Side-chain swaps in a nanobody against a HigA-family antidote protein

Target, a HigA-family addiction module antidote protein from Sutterellaceae: MKVKPIPEKTALPPGSMIGEMLAMQQISLSRFASALEMTETDAESLLAGSLPLTDAIAKKLETLLDLPAHFWLGLEASYRSDLKK

Starting nanobody: QVQLQESGGGLVQPGGSLRLSCAASGSIFSIYAMGWYRQAPGKQREQVATILSGGKKIYADSVKGRFTISRDNAKNTVYLQMNSLKPEDTAVYYCNAYSSDPSGGIFASWGQGTQVTVSS

Modelled complex:
């Protein structure tokens, strides 16, 4: 996952942010899927934006990645709102 | 809206040190992460150091042991102490932040960058 420069303020897809954090913290797909109690296929769907980021997933992301659940839910809400435009 | 201003870059000899600063200003509701990325000519931008709102610090392997990120929460400012600098550290260093705005949205913000050049 690549971080693109400019514009100075960008709404992020939740999957891109999750991928960034996994890379930074050196967490494998298999460990990520296990921590979220899902298959690797479902974990890949979450990263791609095909699987909704639920409250349950956000709480598990908080434990795994040390960013609060409401951060993840805020990303999901903002991103899904932008897609409906 | 969050604005980020980097400072502290410059020219330094191999083995030298620099301290970068990044101050966040503007409409600050919550900052969830701040950190530094760098980009050298012809290379992709890479993560260097990140500090999460809970205090966890994450470093790229290439700088671990040489660079230290720190934060002054009262000033919404992060610092990058860069020691034992090598020519390979030459790059534009960009500050970034992940933050909320009053609407509850989550956004990435980026500074304009500060040049670090390590050369004799």
């Amino acid at each position: 996952m690549k971080v693109k420069p400019i514009p100075e303020k960008t709404a992020l897809p939740p999957g891109s942010m999750i991928g960034e954090m996994l890379a930074m913290q050196q967490i494998s797909l298999s460990r990520f899927a296990s921590a979220l109690e899902m298959t690797e296929t479902d974990a890949e769907s979450l990263l791609a934006g095909s699987l909704p980021l639920t409250d349950a997933i956000a709480k598990k992301l908080e434990t795994l990645l040390d960013l609060p659940a409401h951060f993840w839910l805020g990303l999901e809400a903002s991103y899904r709102s932008d897609l409906k435009k | 809206q969050v604005q980020l201003q980097e400072s502290g870059g410059g020219l330094v000899q191999p083995g030298g040190s620099l301290r970068l600063s990044c101050a966040a200003s503007g409409s600050i509701f919550s900052i969830y992460a701040m950190g530094w990325y760098r980009q050298a000519p012809g290379k992709q931008r890479e993560q260097v150091a990140t500090i999460l709102s809970g205090g966890k610090k994450i470093y790229a392997d290439s700088v671990k042991g040489r660079f230290t990120i720190s934060r002054d929460n009262a000033k919404n400012t992060v610092y990058l102490q860069m020691n034992s600098l090598k020519p390979e550290d030459t790059a534009v260093y960009y500050c970034n932040a992940y933050s909320s705005d009053p609407s509850g949205g989550i956004f990435a913000s980026w500074g304009q960058g500060t040049q670090v050049t390590v050369s004799s």

The site comprised a helical target surface, including M17, E20, M21, M24, Q25, H70, F71 and L75, and loops around K9 to L12 and D66 to P68. All three nanobody CDRs and part of the framework met it. Every structure and outcome here was computed, with no binding measurement behind it. Numbering is sequential along each chain and follows no antibody scheme. All swaps were in the binder, each candidate being built on the running best.

1. The first candidate carried Y32S and S53R. In CDR1, Y32 had rested on target P68, H70 and F71 and hydrogen-bonded to H70; in CDR2, S53 had grazed P68. The pair was computed to be strongly unfavorable, and no reliable binding mode emerged. Losing the aromatic ring was one plausible cause.

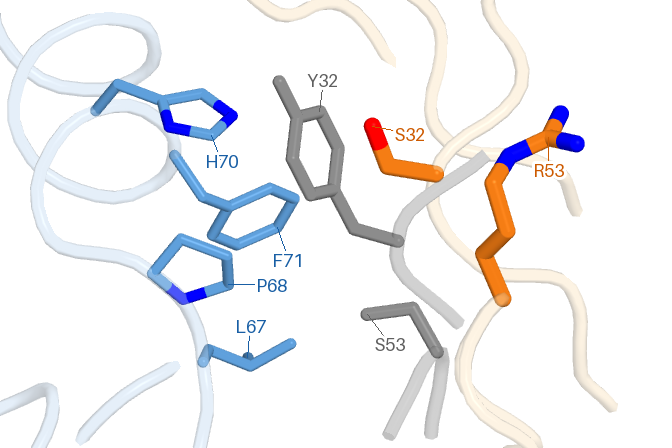
Y32S and S53R beside target L67, P68, H70 and F71, with old side chains gray, new ones orange and target residues blue. Here and below, any dashes link polar atoms that lie close in one sampled model; the description keeps to bonds found in a majority of the models.

2. Next came A33T, I58L and A108G. A33 had lacked a steady partner, I58 had touched target M24 and Q25, and A108 target L12. The candidate scored far below the start and could not be placed with confidence. Glycine may have loosened CDR3, though no swap was isolated.

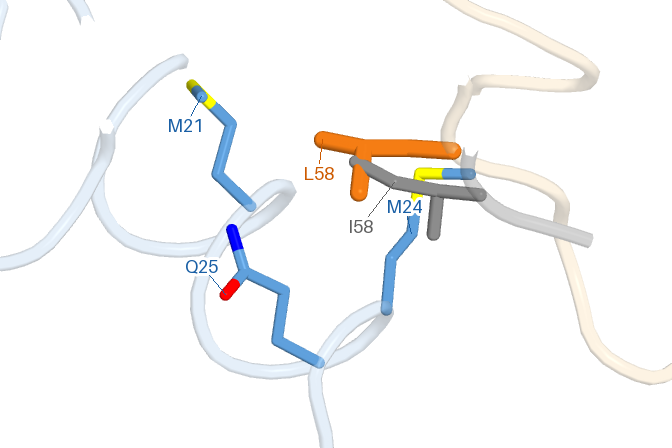
I58L near target M21, M24 and Q25.

3. Y32M, L52F and A108W altered the tyrosine on target H70 and F71, the CDR2 leucine on target M21, D66 and L67, and the alanine on target L12. The calculation heavily disfavored them and left the geometry uncertain. Removing one ring and crowding in two others could each have hurt.

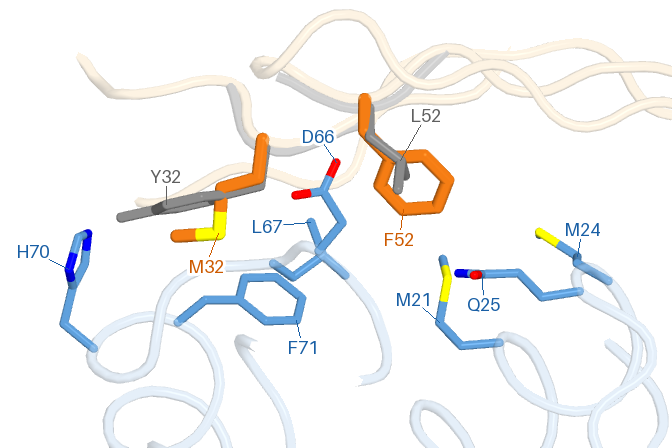
L52F and Y32M laid onto the earlier pose, near target M21, D66, L67, H70 and F71.

4. I58S came with G105H and F107Q in CDR3. I58 had met target M24 and Q25, G105 had brushed target S78, and F107 had lain along target K9 to A11. This set was predicted to destabilize the complex. In a shifted pose, S58 kept only M24, H105 met target A77 and S78, and Q107 left the K9 loop. Trading two hydrophobic groups for polar ones probably cost packing.

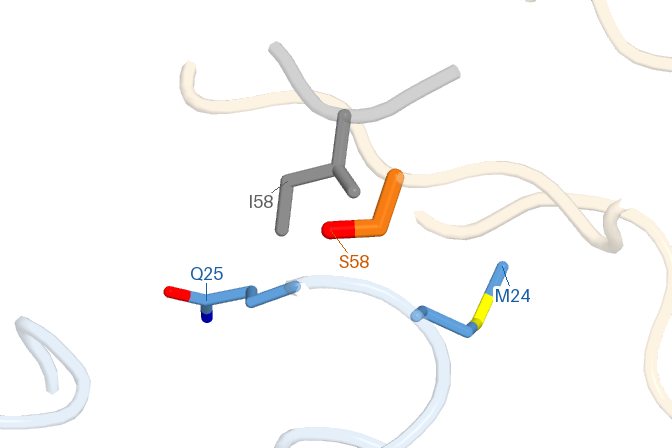
I58S beside target M24 and Q25.

5. Y32W, L52R and I106T replaced the tyrosine at target H70, the leuc­ine at target L67 and a CDR3 isoleucine against target F71, G74 and L75. They were expected to reduce affinity sharply. No dependable pose was found; charge and polarity may have suited these largely nonpolar patches poorly.

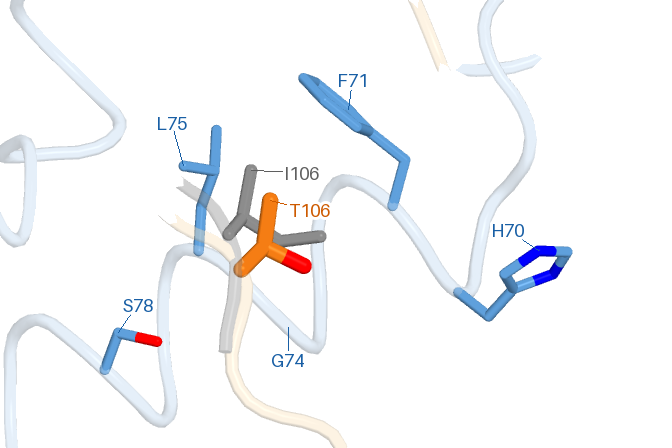
I106T near target F71, G74, L75 and S78.

6. G54S and G105R replaced glycines that had only skimmed target D66 and S78, respectively. The pair was favored by the calculation and became the running best. S54 hydrogen-bonded to D66, R105 lightly touched target S78 and S81, and a pose shift took binder T50 off target M24. The new bond or stiffer loops could have supplied the gain.

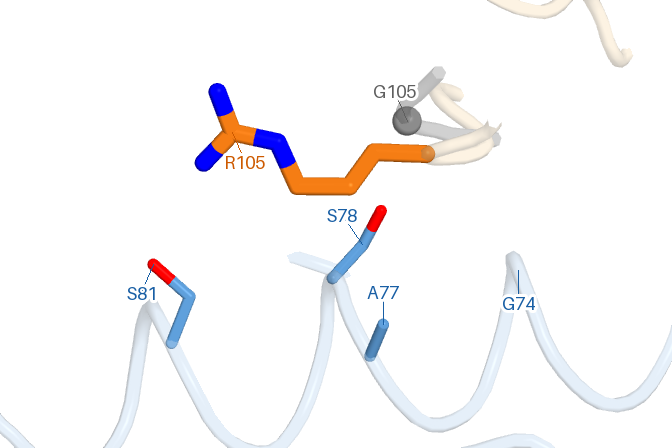
G105R near target G74, A77, S78 and S81.

7. A33T and I58L returned, now with I106V. A33 had been unengaged, I58 had met target M24 and Q25, and I106 had covered target F71, G74 and L75, its backbone bonding to S78. The candidate scored above the running best, and all three swaps were kept. T33 reached target L67, L58 added target M21, and V106 added a backbone-to-backbone hydrogen bond with G74. The smaller valine perhaps let CDR3 settle closer. In hindsight, suspicion in candidate 2 fell on A108G, although the backgrounds differed.

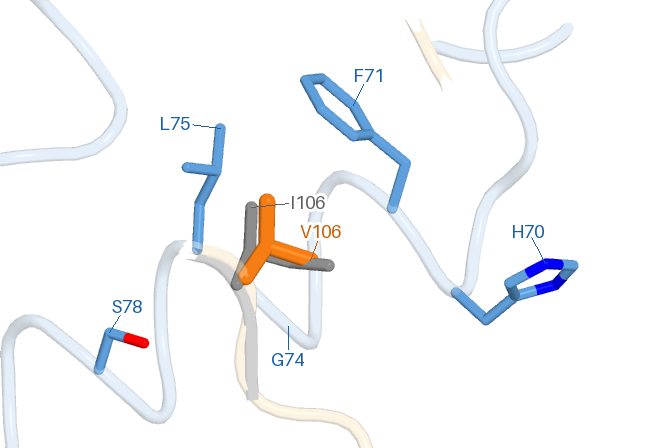
I106V beside target F71, G74, L75 and S78.

8. This candidate combined T33L, K56G and Y98P. T33 had touched target L67, K56 had hydrogen-bonded to target Q25, and Y98 in CDR3 had spanned target M17, F71 and L75. It was predicted to destabilize the complex greatly. The binder shifted: L33 moved to M17, G56 lost Q25, P98 retained only F71, and binder Y32 left target H70 and F71. Proline likely covered too little surface and may have distorted the loop.

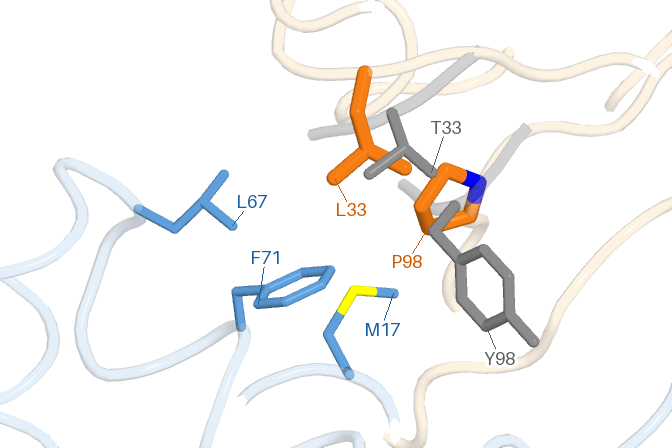
Y98P and T33L near target M17, L67 and F71, with the old binder laid onto the new pose.

9. L52I, S54F and V106G changed the leucine on target M21, D66 and L67, the serine bonded to D66, and the valine on target F71, G74 and L75. The computed result was very unfavorable, with no trustworthy pose. Phenylalanine lacks serine's hydroxyl and glycine offers no side chain to bury, so both losses probably mattered.

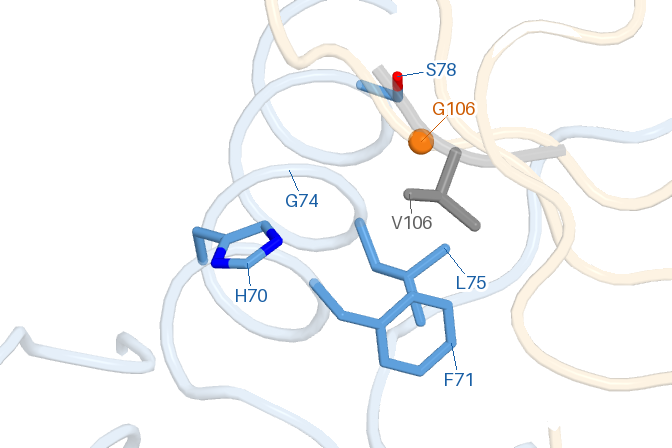
V106G near target F71, G74, L75 and S78.

10. Y32R, G104R and F107L followed. Y32 had contacted target P68, H70 and F71, G104 had grazed target H70 and G74, and F107 had leaned on target K9. The trio scored far below the running best. R32 held only F71, R104 brushed G74, and L107 stayed on K9, making the lost tyrosine contacts the likeliest explanation.

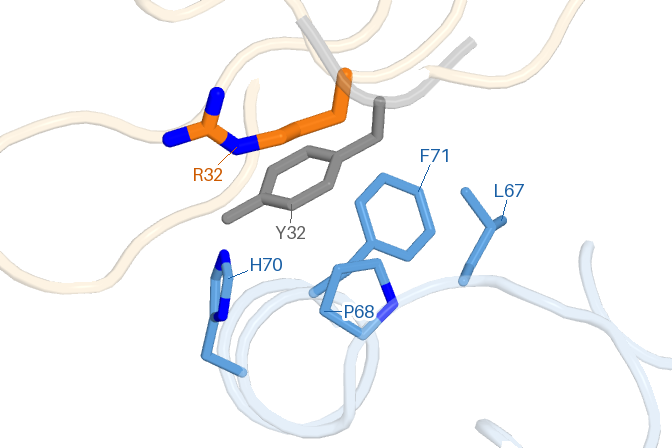
Y32R beside target L67, P68, H70 and F71.

11. S53D replaced a serine at the edge of target L67 and P68, and S99L a CDR3 serine with no lasting target contact. Together they were strongly disfavored by the calculation. The binder could not be reliably positioned, and the sparse original contacts did not explain why.

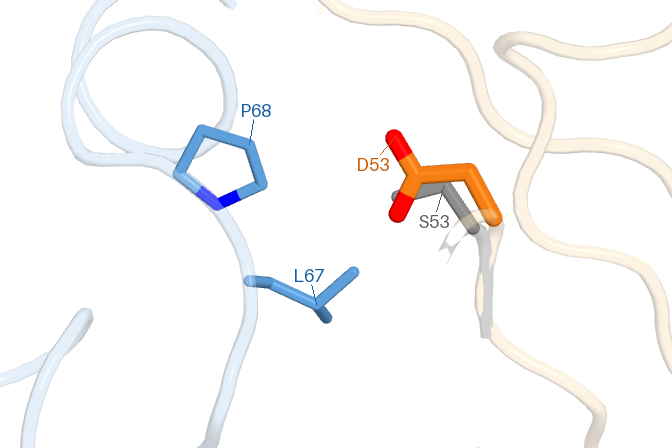
S53D laid onto the earlier pose beside target L67 and P68.

12. T33S and Y98R altered the threonine on target L67 and the tyrosine on target M17, F71 and L75. These swaps were expected to reduce affinity. S33 lost L67, while R98 kept M17 and F71, gave up L75 and formed a salt bridge with target E20. The charge pair apparently did not repay the lost nonpolar packing.

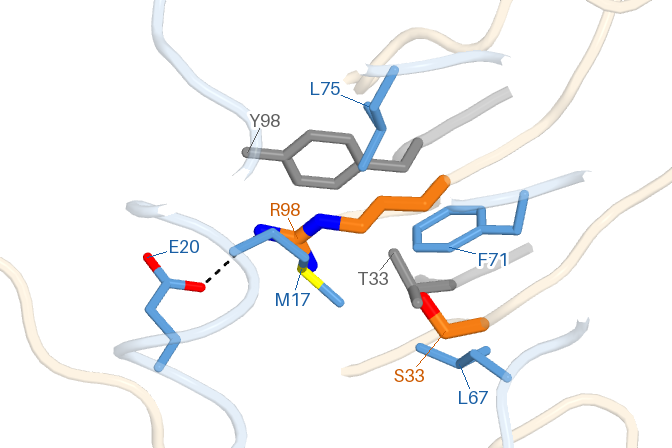
Y98R and T33S near target M17, E20, L67, F71 and L75.

13. S30E in CDR1 accompanied S99L; neither serine had steadily touched the target. The candidate scored about level with the running best and was not kept. E30 hydrogen-bonded to target H70, and L99 remained unengaged. The bond perhaps only offset the cost of displacing water.

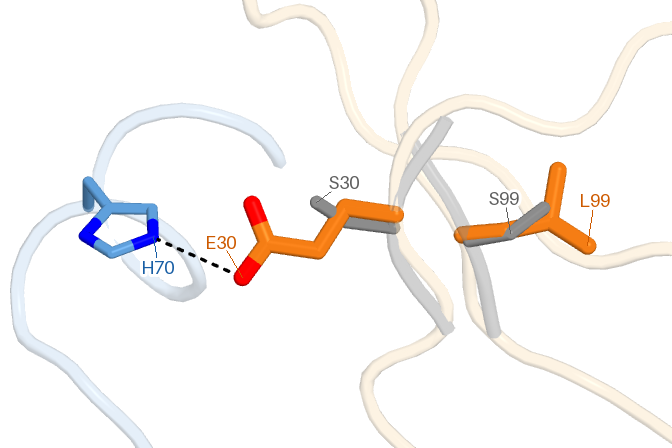
S30E and S99L, with target H70.

14. L52F, V106I and F107Y enlarged three side chains. L52 had met target M21, D66 and L67, V106 target F71, G74 and L75, and F107 target K9. The combination was computed to be highly unfavorable. Each kept its packing partners, but the backbone bond to G74 vanished and binder L58 lost M21. Extra bulk may have spoiled the close fit.

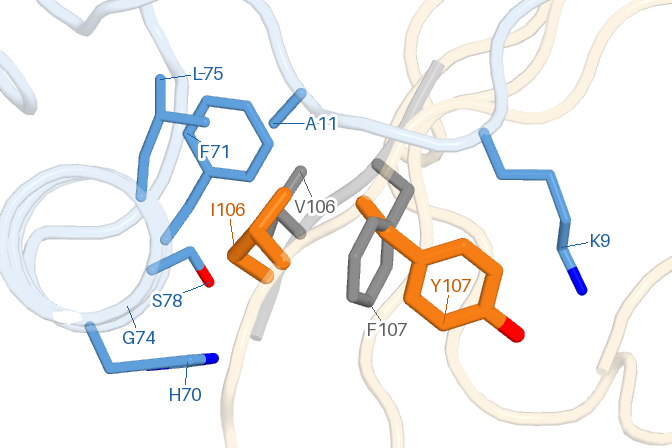
V106I and F107Y near target K9, F71, G74, L75 and S78.

15. F29S removed a CDR1 ring with no steady target partner, and S53D revisited the serine near target L67 and P68. Predicted affinity was essentially unchanged, so the running best stood. Neither new residue engaged the target, though binder W110 reached target E8. Aspartate at 53 thus seemed tolerable in this setting.

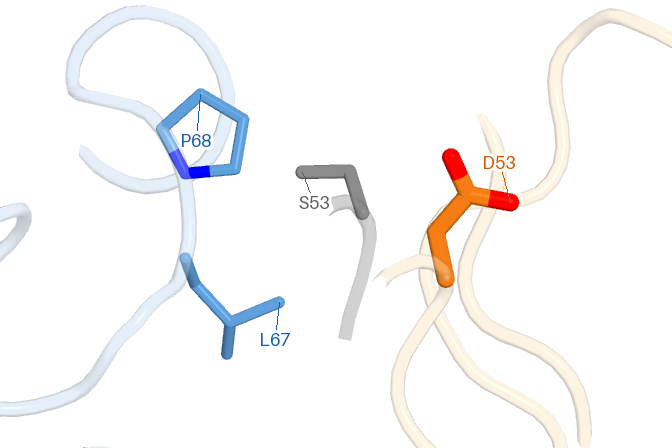
S53D near target L67 and P68.

16. Y59D in CDR2 came with G104N and F107K. Y59 had brushed target M24, G104 had skimmed target H70 and G74, and F107 had rested on target K9. The calculation disfavored this set by a wide margin. D59 and N104 stayed peripheral, K107 left K9, and the shifted pose separated binder T33 from target L67. Repulsion between the lysines may have contributed.

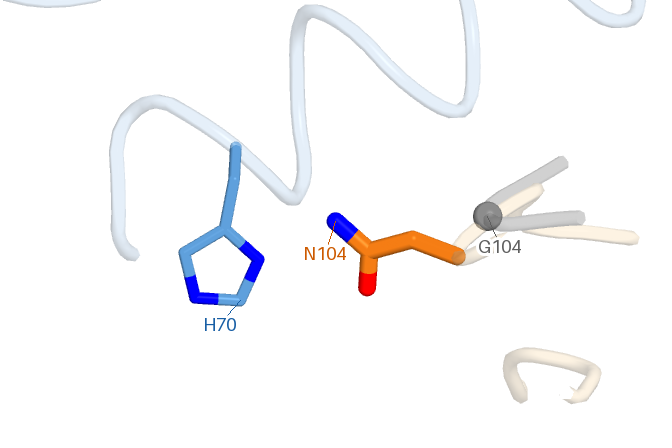
G104N beside target H70.

17. F29S, S99L and P102R changed three loop residues, none in steady contact with the target. They were predicted to stabilize the complex and were kept. The new residues also lacked steady contacts, but binder R105 formed a salt bridge with target D82, and binder Q47 reached target E20. Meanwhile, binder Y32 and V106 lost their hydrogen bonds to target H70 and G74, and binder L52 left target M21. The benefit was presumably indirect and could not be assigned to one swap.

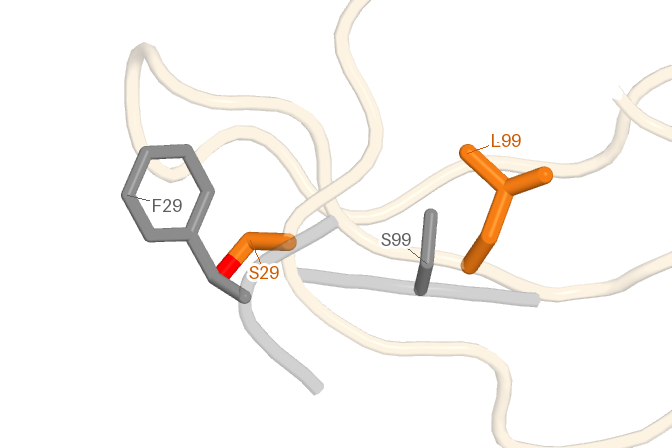
F29S and S99L, with no target residue close enough to be drawn.

Candidate 17 was the overall best, scoring far above the start with a confidently predicted interface. It carried F29S, A33T, G54S, I58L, S99L, P102R, G105R and I106V.

Final nanobody: QVQLQESGGGLVQPGGSLRLSCAASGSISSIYTMGWYRQAPGKQREQVATILSSGKKLYADSVKGRFTISRDNAKNTVYLQMNSLKPEDTAVYYCNAYLSDRSGRVFASWGQGTQVTVSS

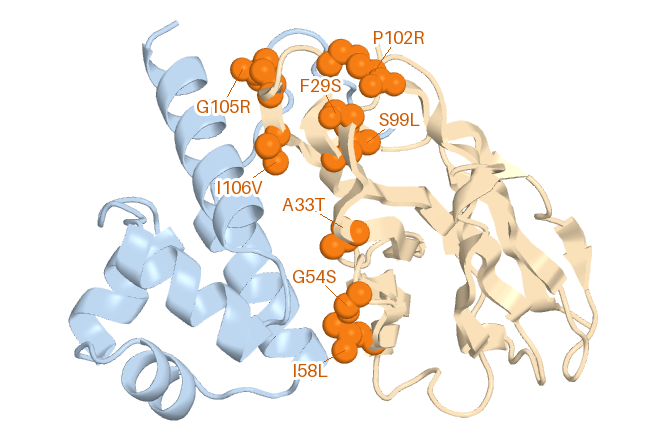
The final complex, with the target pale blue, the binder pale orange and side chains that differ from the start as orange spheres.

The predictions favored closely fitted nonpolar coverage of this target. Binder tyrosines at 32 and 98 and a compact valine at 106 surrounded target F71. Threonine at 33 and leucine at 52 covered target L67, leucine at 58 met target M21 and M24, and phenylalanine at 107 lay on target A11. Around this core, the favored binder supplied polar partners: Y37 for target E20, S54 for target D66, K56 for target Q25, D61 for target Q26, and R105 for target D82, despite the like charge of target K85 nearby.

The calculation disfavored every candidate that replaced binder Y32, L52, Y98 or F107, or introduced glycine at a contact position. Because swaps always came in groups, these were trends rather than single-residue rules, but they argued against adding bulk to the core or trading its packing for charge.